# Reading the interface between a nanobody and a PepSY domain

One tyrosine stands out on the strands of the target, a PepSY domain-containing protein from Paenibacillus: it offers the starting nanobody's CDR3 loop both a ring to rest against and a hydrogen-bond partner.

Target sequence: MKQPAEEQRQAEADKAMAVGTQYFKEKYGLEVDWTRHEFQPEYVSDYLALYGNVHGKPDQEVYAQVDYKTFEVISTVRPEE

Starting nanobody: EVQLVESGGGLVQPGGSLTLSCAASGFSIDDYRMAWYRQAPGKKRELVAGISTTGKKFYADSVKGRFTISRDNAKNSVYLQMNSLRAEDTAVYYCAAADSSRLLTFNADYWGQGTLVTVSS

Here is the predicted structure of the unmutated complex.
């Protein structure tokens, strides 16, 4: 059984990934697969970093920053080409 | 001692250009992913641009087409060419380095002290 803090972090990660997926679909028309996430240290920021790729295109890496308190997409980064 | 030292910040009018430089010392950037971040007053620090060890470039949507990141491993330096500057680009810009095992995130191994860019009429 996970610790309560681990369950909260997992729920935050799941929600942030869902938000990021919807954002890419709505704004860019892209389906993305999130392959890794990282909570940022509090002394830097209170957002979650999402790493992934365009679905079916593992060389098309994408990145998103999602505020894990408000679940707003702070920024997105896409490869030049 | 490991250092990243940014330079090139200053006051510029909207539509203008600046080149930021980041000189690394105490380690070789050859094996590091390098990035530029920025933080405006009252806002969270955000990733602006990144460049992999092999030269693959990444940009925030807000700067794509206006900013260009580059690296010169022989000079142990990274650059950010900023064109078509807007008021919203006003921020302290930070250079960062992360080893090749992680993407360019706020969990970088090394950070510079920052250089201020002000875009104002």

All structures and effects described here are model predictions, untested by experiment. Numbering is sequential along each chain, not an antibody scheme, and residues belong to the nanobody unless marked as the target's.

That tyrosine is target Tyr51. Elsewhere, CDR2 and the adjoining framework pair backbone to backbone with target Thr76, Arg78 and Glu80, while framework Leu47 lies against target Tyr63 and Val77. Each candidate is made from, and compared with, the best design so far, called the parent.

## CDR3 across the target's strands

Q: Thr105 in CDR3 rests on target Tyr51 and hydrogen-bonds to it and to target Glu38. What does serine in place of Thr105 do?

A: The predicted effect is neutral, and the parent stays. Serine only grazes target Arg36, Glu38 and Tyr51, which suggests that threonine's closer contacts add little here.

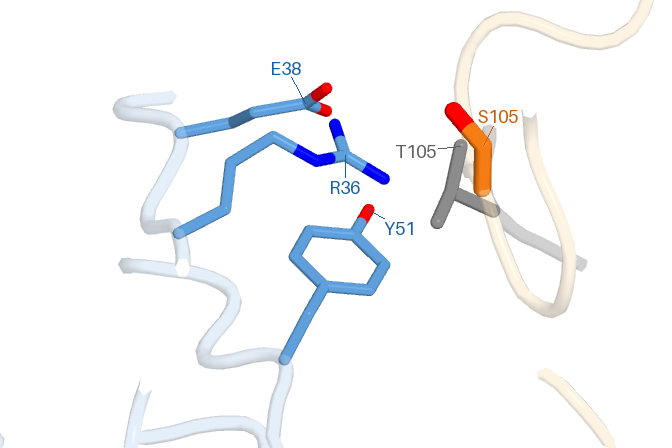
Serine (orange) in place of Thr105 (gray), with target Arg36, Glu38 and Tyr51 (blue). Only one of the repeated predictions is pictured each time, with dashes for its possible hydrogen bonds; some don't hold up in repeat predictions, and the text doesn't count them.

Q: Leu104 only brushes target Tyr63. How does glutamate in place of Leu104 fare?

A: Its predicted effect is neutral too, so it is not kept. Glutamate forms a salt bridge with target Arg36 and lies against target Tyr51, while Phe106 leaves target Tyr47 and Gln65 for that same tyrosine. Gains and losses may cancel.

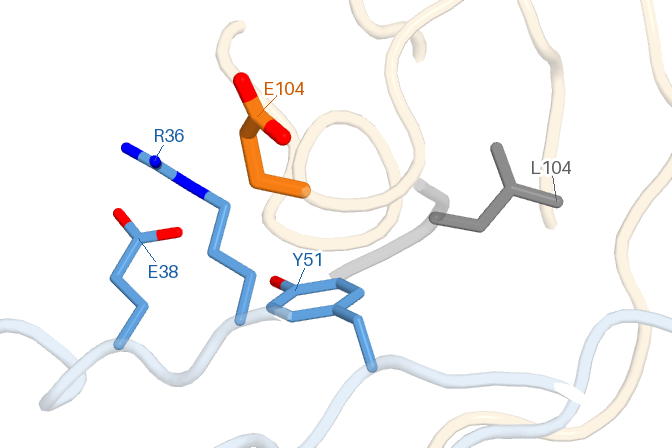
Glutamate in place of Leu104, with target Arg36, Glu38 and Tyr51.

Q: Phe106 sits against target Gln40, Tyr47 and Gln65. What follows from leucine in place of Phe106?

A: The parent stands, as the predicted effect is neutral. Leucine keeps those neighbours, adds target Ala49 and bonds through its backbone to target Tyr51. An aromatic ring appears dispensable here.

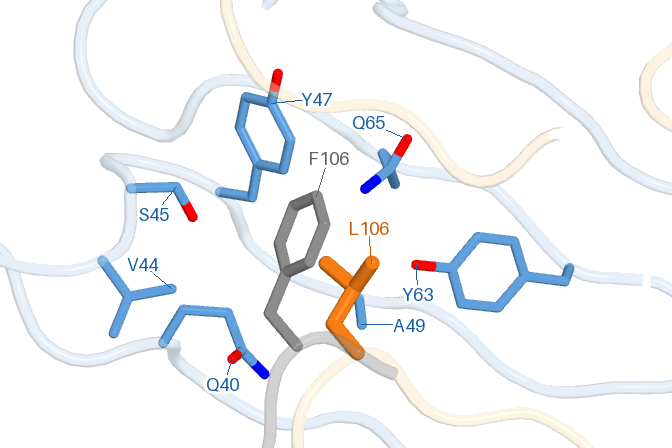
Leucine in place of Phe106, with target Gln40, Tyr47, Ala49 and Gln65.

Q: What about arginine in place of Leu104, the leucine that skims target Tyr63?

A: The predicted effect is positive, and this candidate becomes the parent. Arginine lies against target Glu61 and forms a salt bridge with it, probably helped by its long reach. Leu47 gains a backbone hydrogen bond to target Ser75 and Phe58 meets target Val77, although Phe106 leaves target Tyr47 and Gln65.

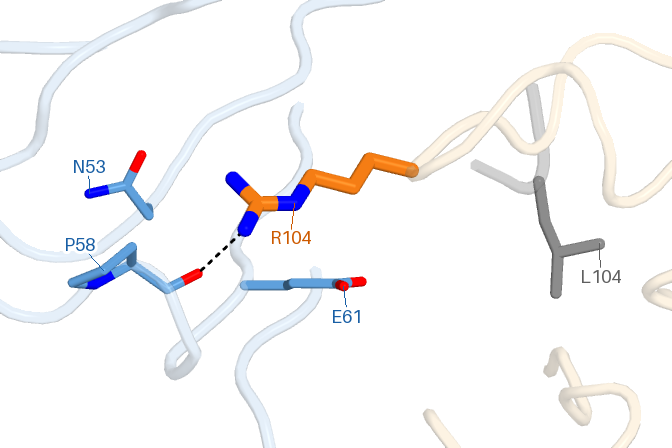
Arginine in place of Leu104, with target Asn53, Pro58 and Glu61.

Q: In this parent, Thr105 still touches and hydrogen-bonds to target Tyr51. What does proline in place of Thr105 bring?

A: It brings a negative predicted effect and is dropped. Proline rests on target Tyr51 and Tyr63, but the hydrogen bond disappears, as does the bridge from Arg104 to target Glu61. Its rigid ring may reshape the loop.

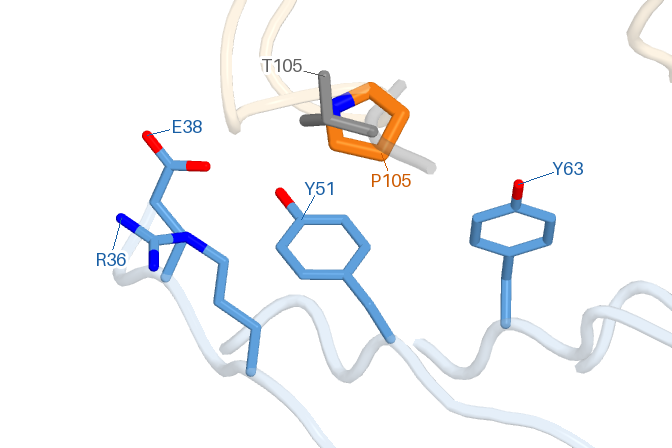
Proline in place of Thr105, with target Tyr51 and Tyr63.

## The loops around target Asp59 and Glu61

Q: Lys56 in CDR2 lightly touches target Asp59 and Pro79, while Ser100 in CDR3 has no consistent partner. What happens with isoleucine in place of Lys56 and threonine in place of Ser100?

A: The predicted effect is strongly negative, and neither swap is kept. The nanobody can no longer be placed reliably. Losing a positive charge near an aspartate may matter, but this candidate cannot separate the swaps.

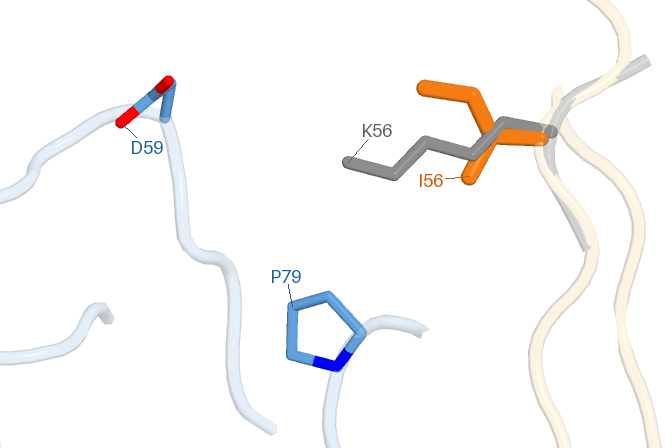
Isoleucine in place of Lys56, with target Asp59 and Pro79.

Q: Phe58 in CDR2 leans on target Val77. How does serine in place of Phe58 compare?

A: Phenylalanine stays, because the predicted effect is negative. Serine makes only glancing contact with target Glu61 and the target stretch from Val77 to Glu80, and Leu47 loses its bond to target Ser75. Serine is probably too small to fill the ring's space.

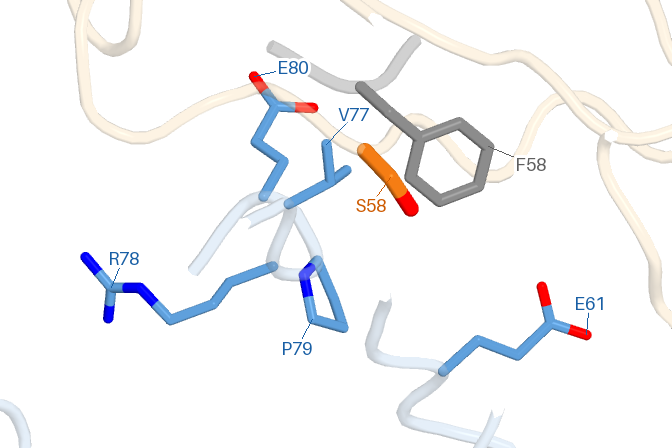
Serine in place of Phe58, with target Glu61, Val77 and Pro79.

Q: Arg102 in CDR3 makes no lasting contact with the target. What does serine in place of Arg102 do?

A: The swap has a strongly negative predicted effect and is set aside. No dependable arrangement of the complex emerges. Contacts do not explain this; loop shape or overall charge might.

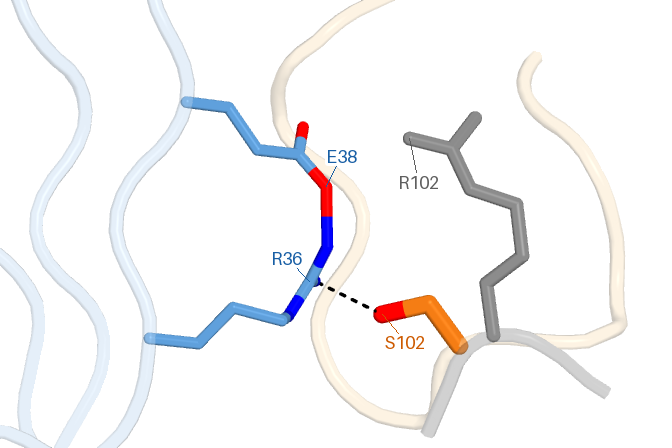
Serine in place of Arg102, with target Arg36 and Glu38.

Q: Arg104 forms a salt bridge with target Glu61. What comes of glutamine in place of Arg104?

A: Arginine remains, since the predicted effect is strongly negative and the binding mode becomes uncertain. Lost charge may contribute, but cannot be the whole reason: leucine and glutamate both allowed a defined interface without this bridge.

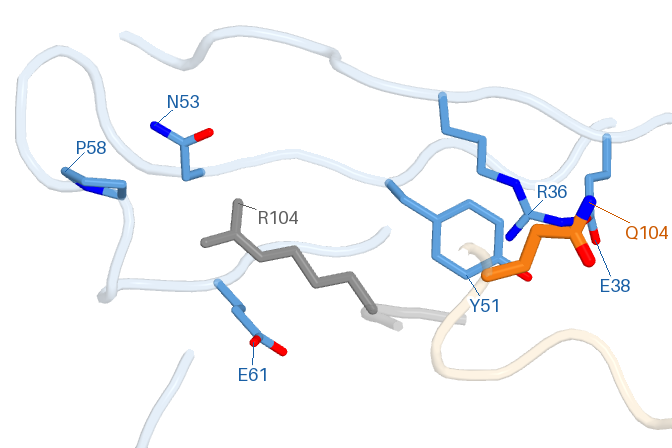
Glutamine in place of Arg104, with target Arg36, Tyr51 and Glu61.

Q: Arg33 in CDR1 also forms a salt bridge with target Glu61. How does proline in place of Arg33 fare?

A: The predicted effect is strongly negative, so the parent stays. The nanobody finds no clear position on the target. Proline removes both the charge and a backbone hydrogen-bond donor, and either loss could be responsible.

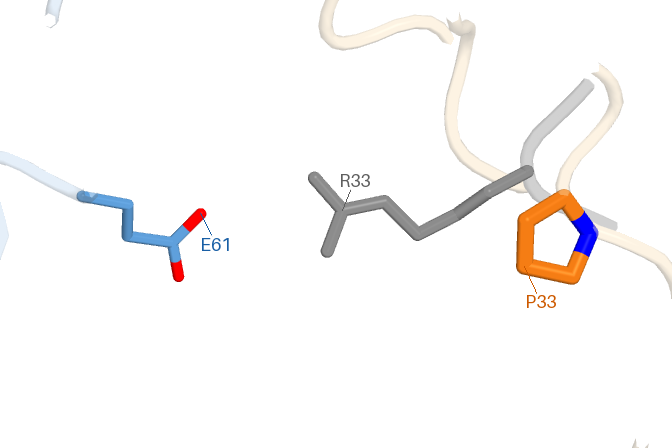
Proline in place of Arg33, with target Glu61.

Q: Phe58 touches target Val77, and Arg104 pairs with target Glu61. What results from asparagine in place of both Phe58 and Arg104?

A: Together they have a strongly negative predicted effect and are discarded. The modelled complex is unreliable. Other swaps at each position hurt on their own, so both could contribute.

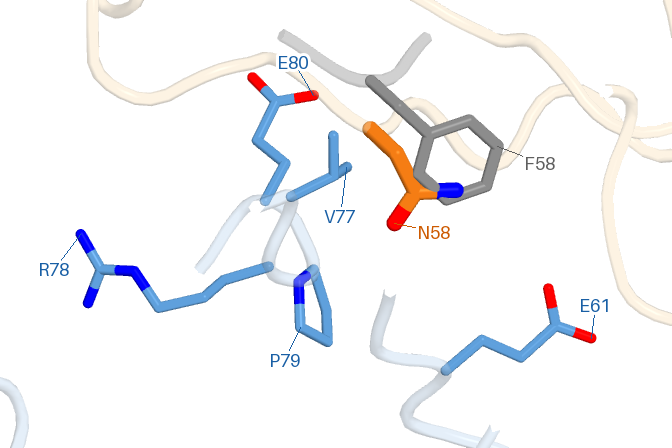
Asparagine in place of Phe58, with target Glu61, Val77 and Pro79.

Q: What does histidine in place of Arg104, the partner of target Glu61, do?

A: Here too the predicted effect is strongly negative, with no settled placement, and arginine is retained. Histidine is shorter and mostly uncharged at neutral pH, so it probably cannot sustain the bridge. Why leucine is tolerated better remains unexplained.

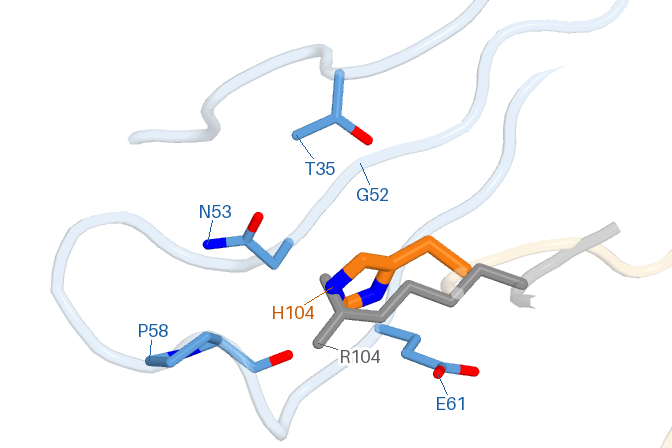
Histidine in place of Arg104, with target Asn53, Pro58 and Glu61.

## CDR2 beside target Glu80, CDR3 beside target Tyr51

Q: Lys57 in CDR2 just reaches target Glu80. What changes with arginine in place of Lys57?

A: The predicted effect is positive, giving a new parent with both Arg57 and Arg104. Arg57 lies along target Glu80, forming a salt bridge and a backbone-to-backbone hydrogen bond, and Lys64 gains a bridge to target Glu81. Since the charge is unchanged, arginine's reach and broad guanidinium group are the likely advantage.

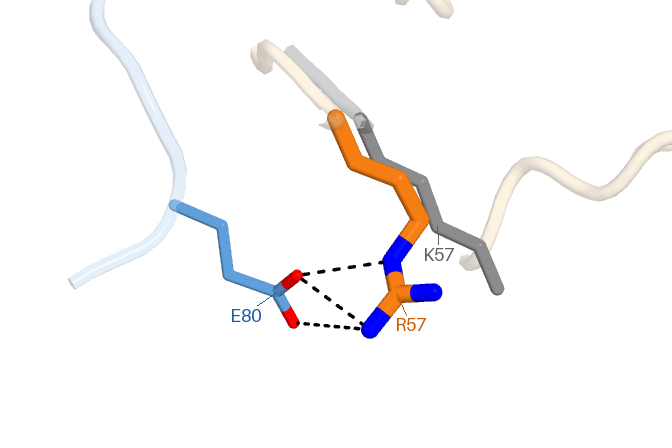
Arginine in place of Lys57, with target Glu80.

Q: Arg57 now holds target Glu80, and Thr105 bonds to target Tyr51. What about lysine in place of Arg57 together with tryptophan in place of Thr105?

A: This pair has a strongly negative predicted effect and is not carried forward. No trustworthy complex is obtained. The previous parent had a defined interface with Lys57, which points to tryptophan, perhaps too bulky here, as the main cause.

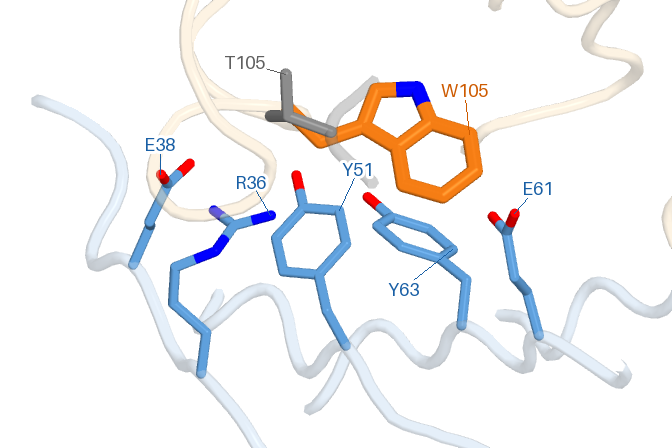
Tryptophan in place of Thr105, with target Glu38, Tyr51 and Tyr63.

Q: Phe58 now nestles among target Glu61, Val77, Arg78 and Pro79. How does serine in place of Phe58 fare in this parent?

A: Once more the predicted effect is negative, and the ring stays. Serine only skims the target from Val77 to Glu80, and hydrogen bonds to target Ser75 and Asp59 are lost. New ones to target Thr76 and Pro79 apparently cannot make up for the missing bulk.

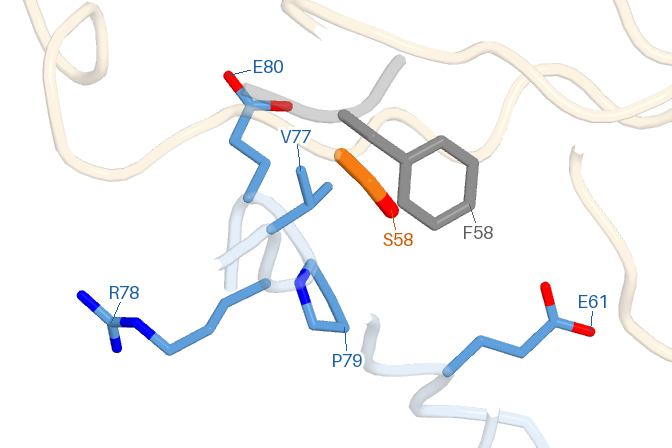
Serine in place of Phe58, with target Glu61, Val77, Arg78 and Pro79.

Q: Thr105 rests on and bonds to target Tyr51. With Arg57 present, what does proline in place of Thr105 do?

A: Threonine is kept, as the predicted effect is strongly negative. Proline merely brushes target Arg36, and Arg104 loses its backbone hydrogen bond to that residue. Serine's earlier tolerance suggests that the trouble is proline's constrained backbone or its lack of a hydroxyl.

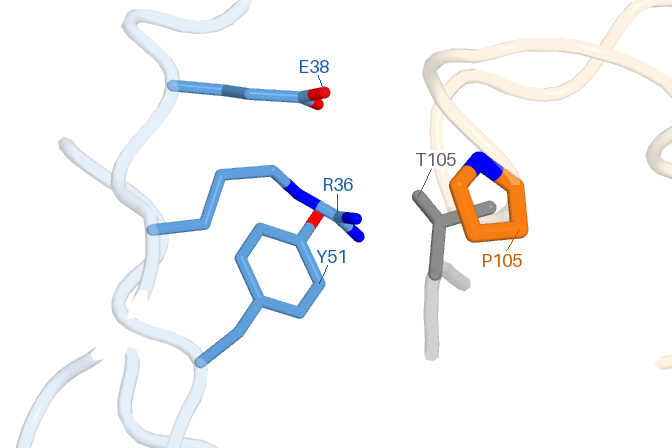
Proline in place of Thr105, with target Arg36, Glu38 and Tyr51.

Q: Lys56 now hydrogen-bonds to the backbone of target Asp59 and lies against target Pro79. What does isoleucine in place of Lys56 do alone?

A: Its predicted effect is strongly negative, and lysine stays. The nanobody's position becomes uncertain, possibly because the short, branched side chain cannot supply that bond. This swap may also account for the earlier result with Thr100.

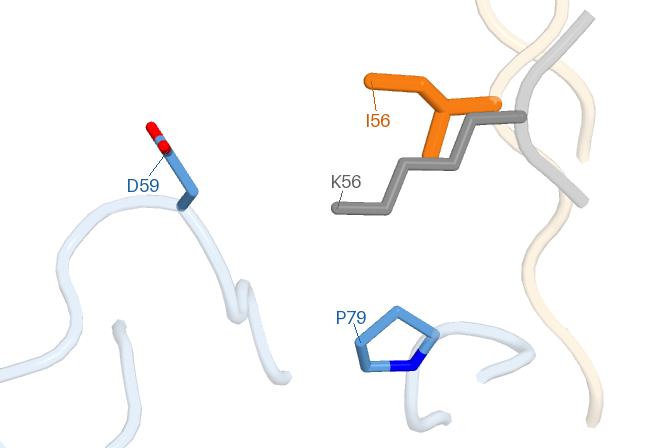
Isoleucine in place of Lys56, with target Asp59 and Pro79.

Q: Thr53 in CDR2 has no regular target contact, and Phe106 bonds through its backbone to target Tyr51. What follows from arginine in place of Thr53 and tryptophan in place of Phe106?

A: The predicted effect is positive, and both swaps enter the parent. Trp106 keeps the backbone bond and settles against target Tyr63, while Arg53 finds no steady partner. Asp61 regains its backbone pairing with target Thr76, though some contacts go, including that of Phe58 with target Val77. The larger ring could help, as could extra positive charge near an acidic surface; neither is isolated.

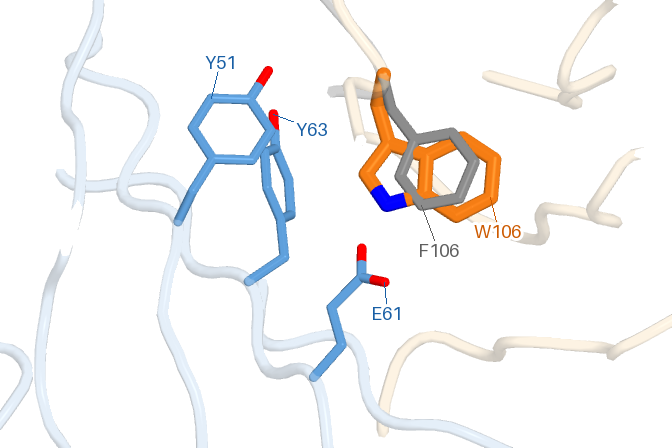
Tryptophan in place of Phe106, with target Tyr51, Glu61 and Tyr63.

Q: Arg57 pairs with target Glu80, while Arg104 bridges to target Glu61 and bonds through its backbone to target Arg36. What happens with tyrosine in place of Arg57 and lysine in place of Arg104?

A: Both arginines stay, for the predicted effect is strongly negative and no convincing binding mode remains. Keeping a positive charge at 104 does not rescue this pair, though either swap could be the cause.

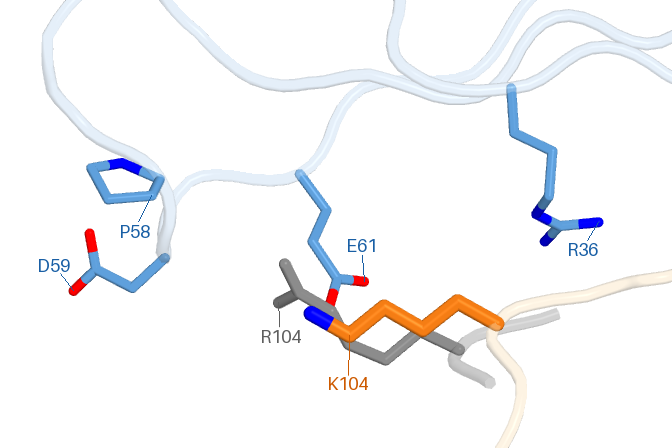
Lysine in place of Arg104, with target Arg36, Asp59 and Glu61.

## The whole interface

The best design carries arginine in place of Thr53, Lys57 and Leu104, and tryptophan in place of Phe106. Relative to the start, the predicted effect is strongly positive, and the interface is modelled with confidence.

Final nanobody: EVQLVESGGGLVQPGGSLTLSCAASGFSIDDYRMAWYRQAPGKKRELVAGISRTGKRFYADSVKGRFTISRDNAKNSVYLQMNSLRAEDTAVYYCAAADSSRLRTWNADYWGQGTLVTVSS

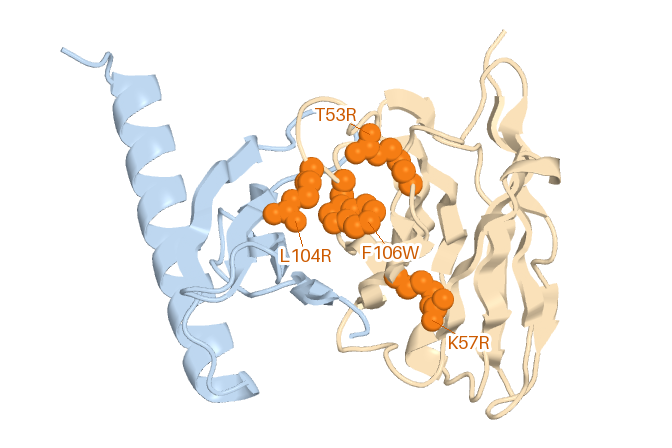
The final complex, with the target pale blue, the nanobody pale orange, and its Arg53, Arg57, Arg104 and Trp106 side chains as orange spheres.

The predictions favour a binder that meets this target's acidic residues with long, positive side chains: Arg33 and Arg104 at target Glu61, Arg57 at target Glu80, and Lys56 at the backbone of target Asp59. They also favour keeping Arg102, despite its lack of a steady contact.

Around these charges, the favoured design has an aromatic ring at 58 against target Pro79, a small hydroxyl-bearing residue at 105 beside target Tyr51, and a hydrophobic residue at 106, where tryptophan is supported only together with Arg53. Lys44, Leu47, Tyr59 and Asp61 also carry the modelled interface, though no candidate varies them.

The predictions argue against proline at 33 or 105, isoleucine at 56, serine at 58 or 102, glutamine or histidine at 104, and probably a bulky ring at 105.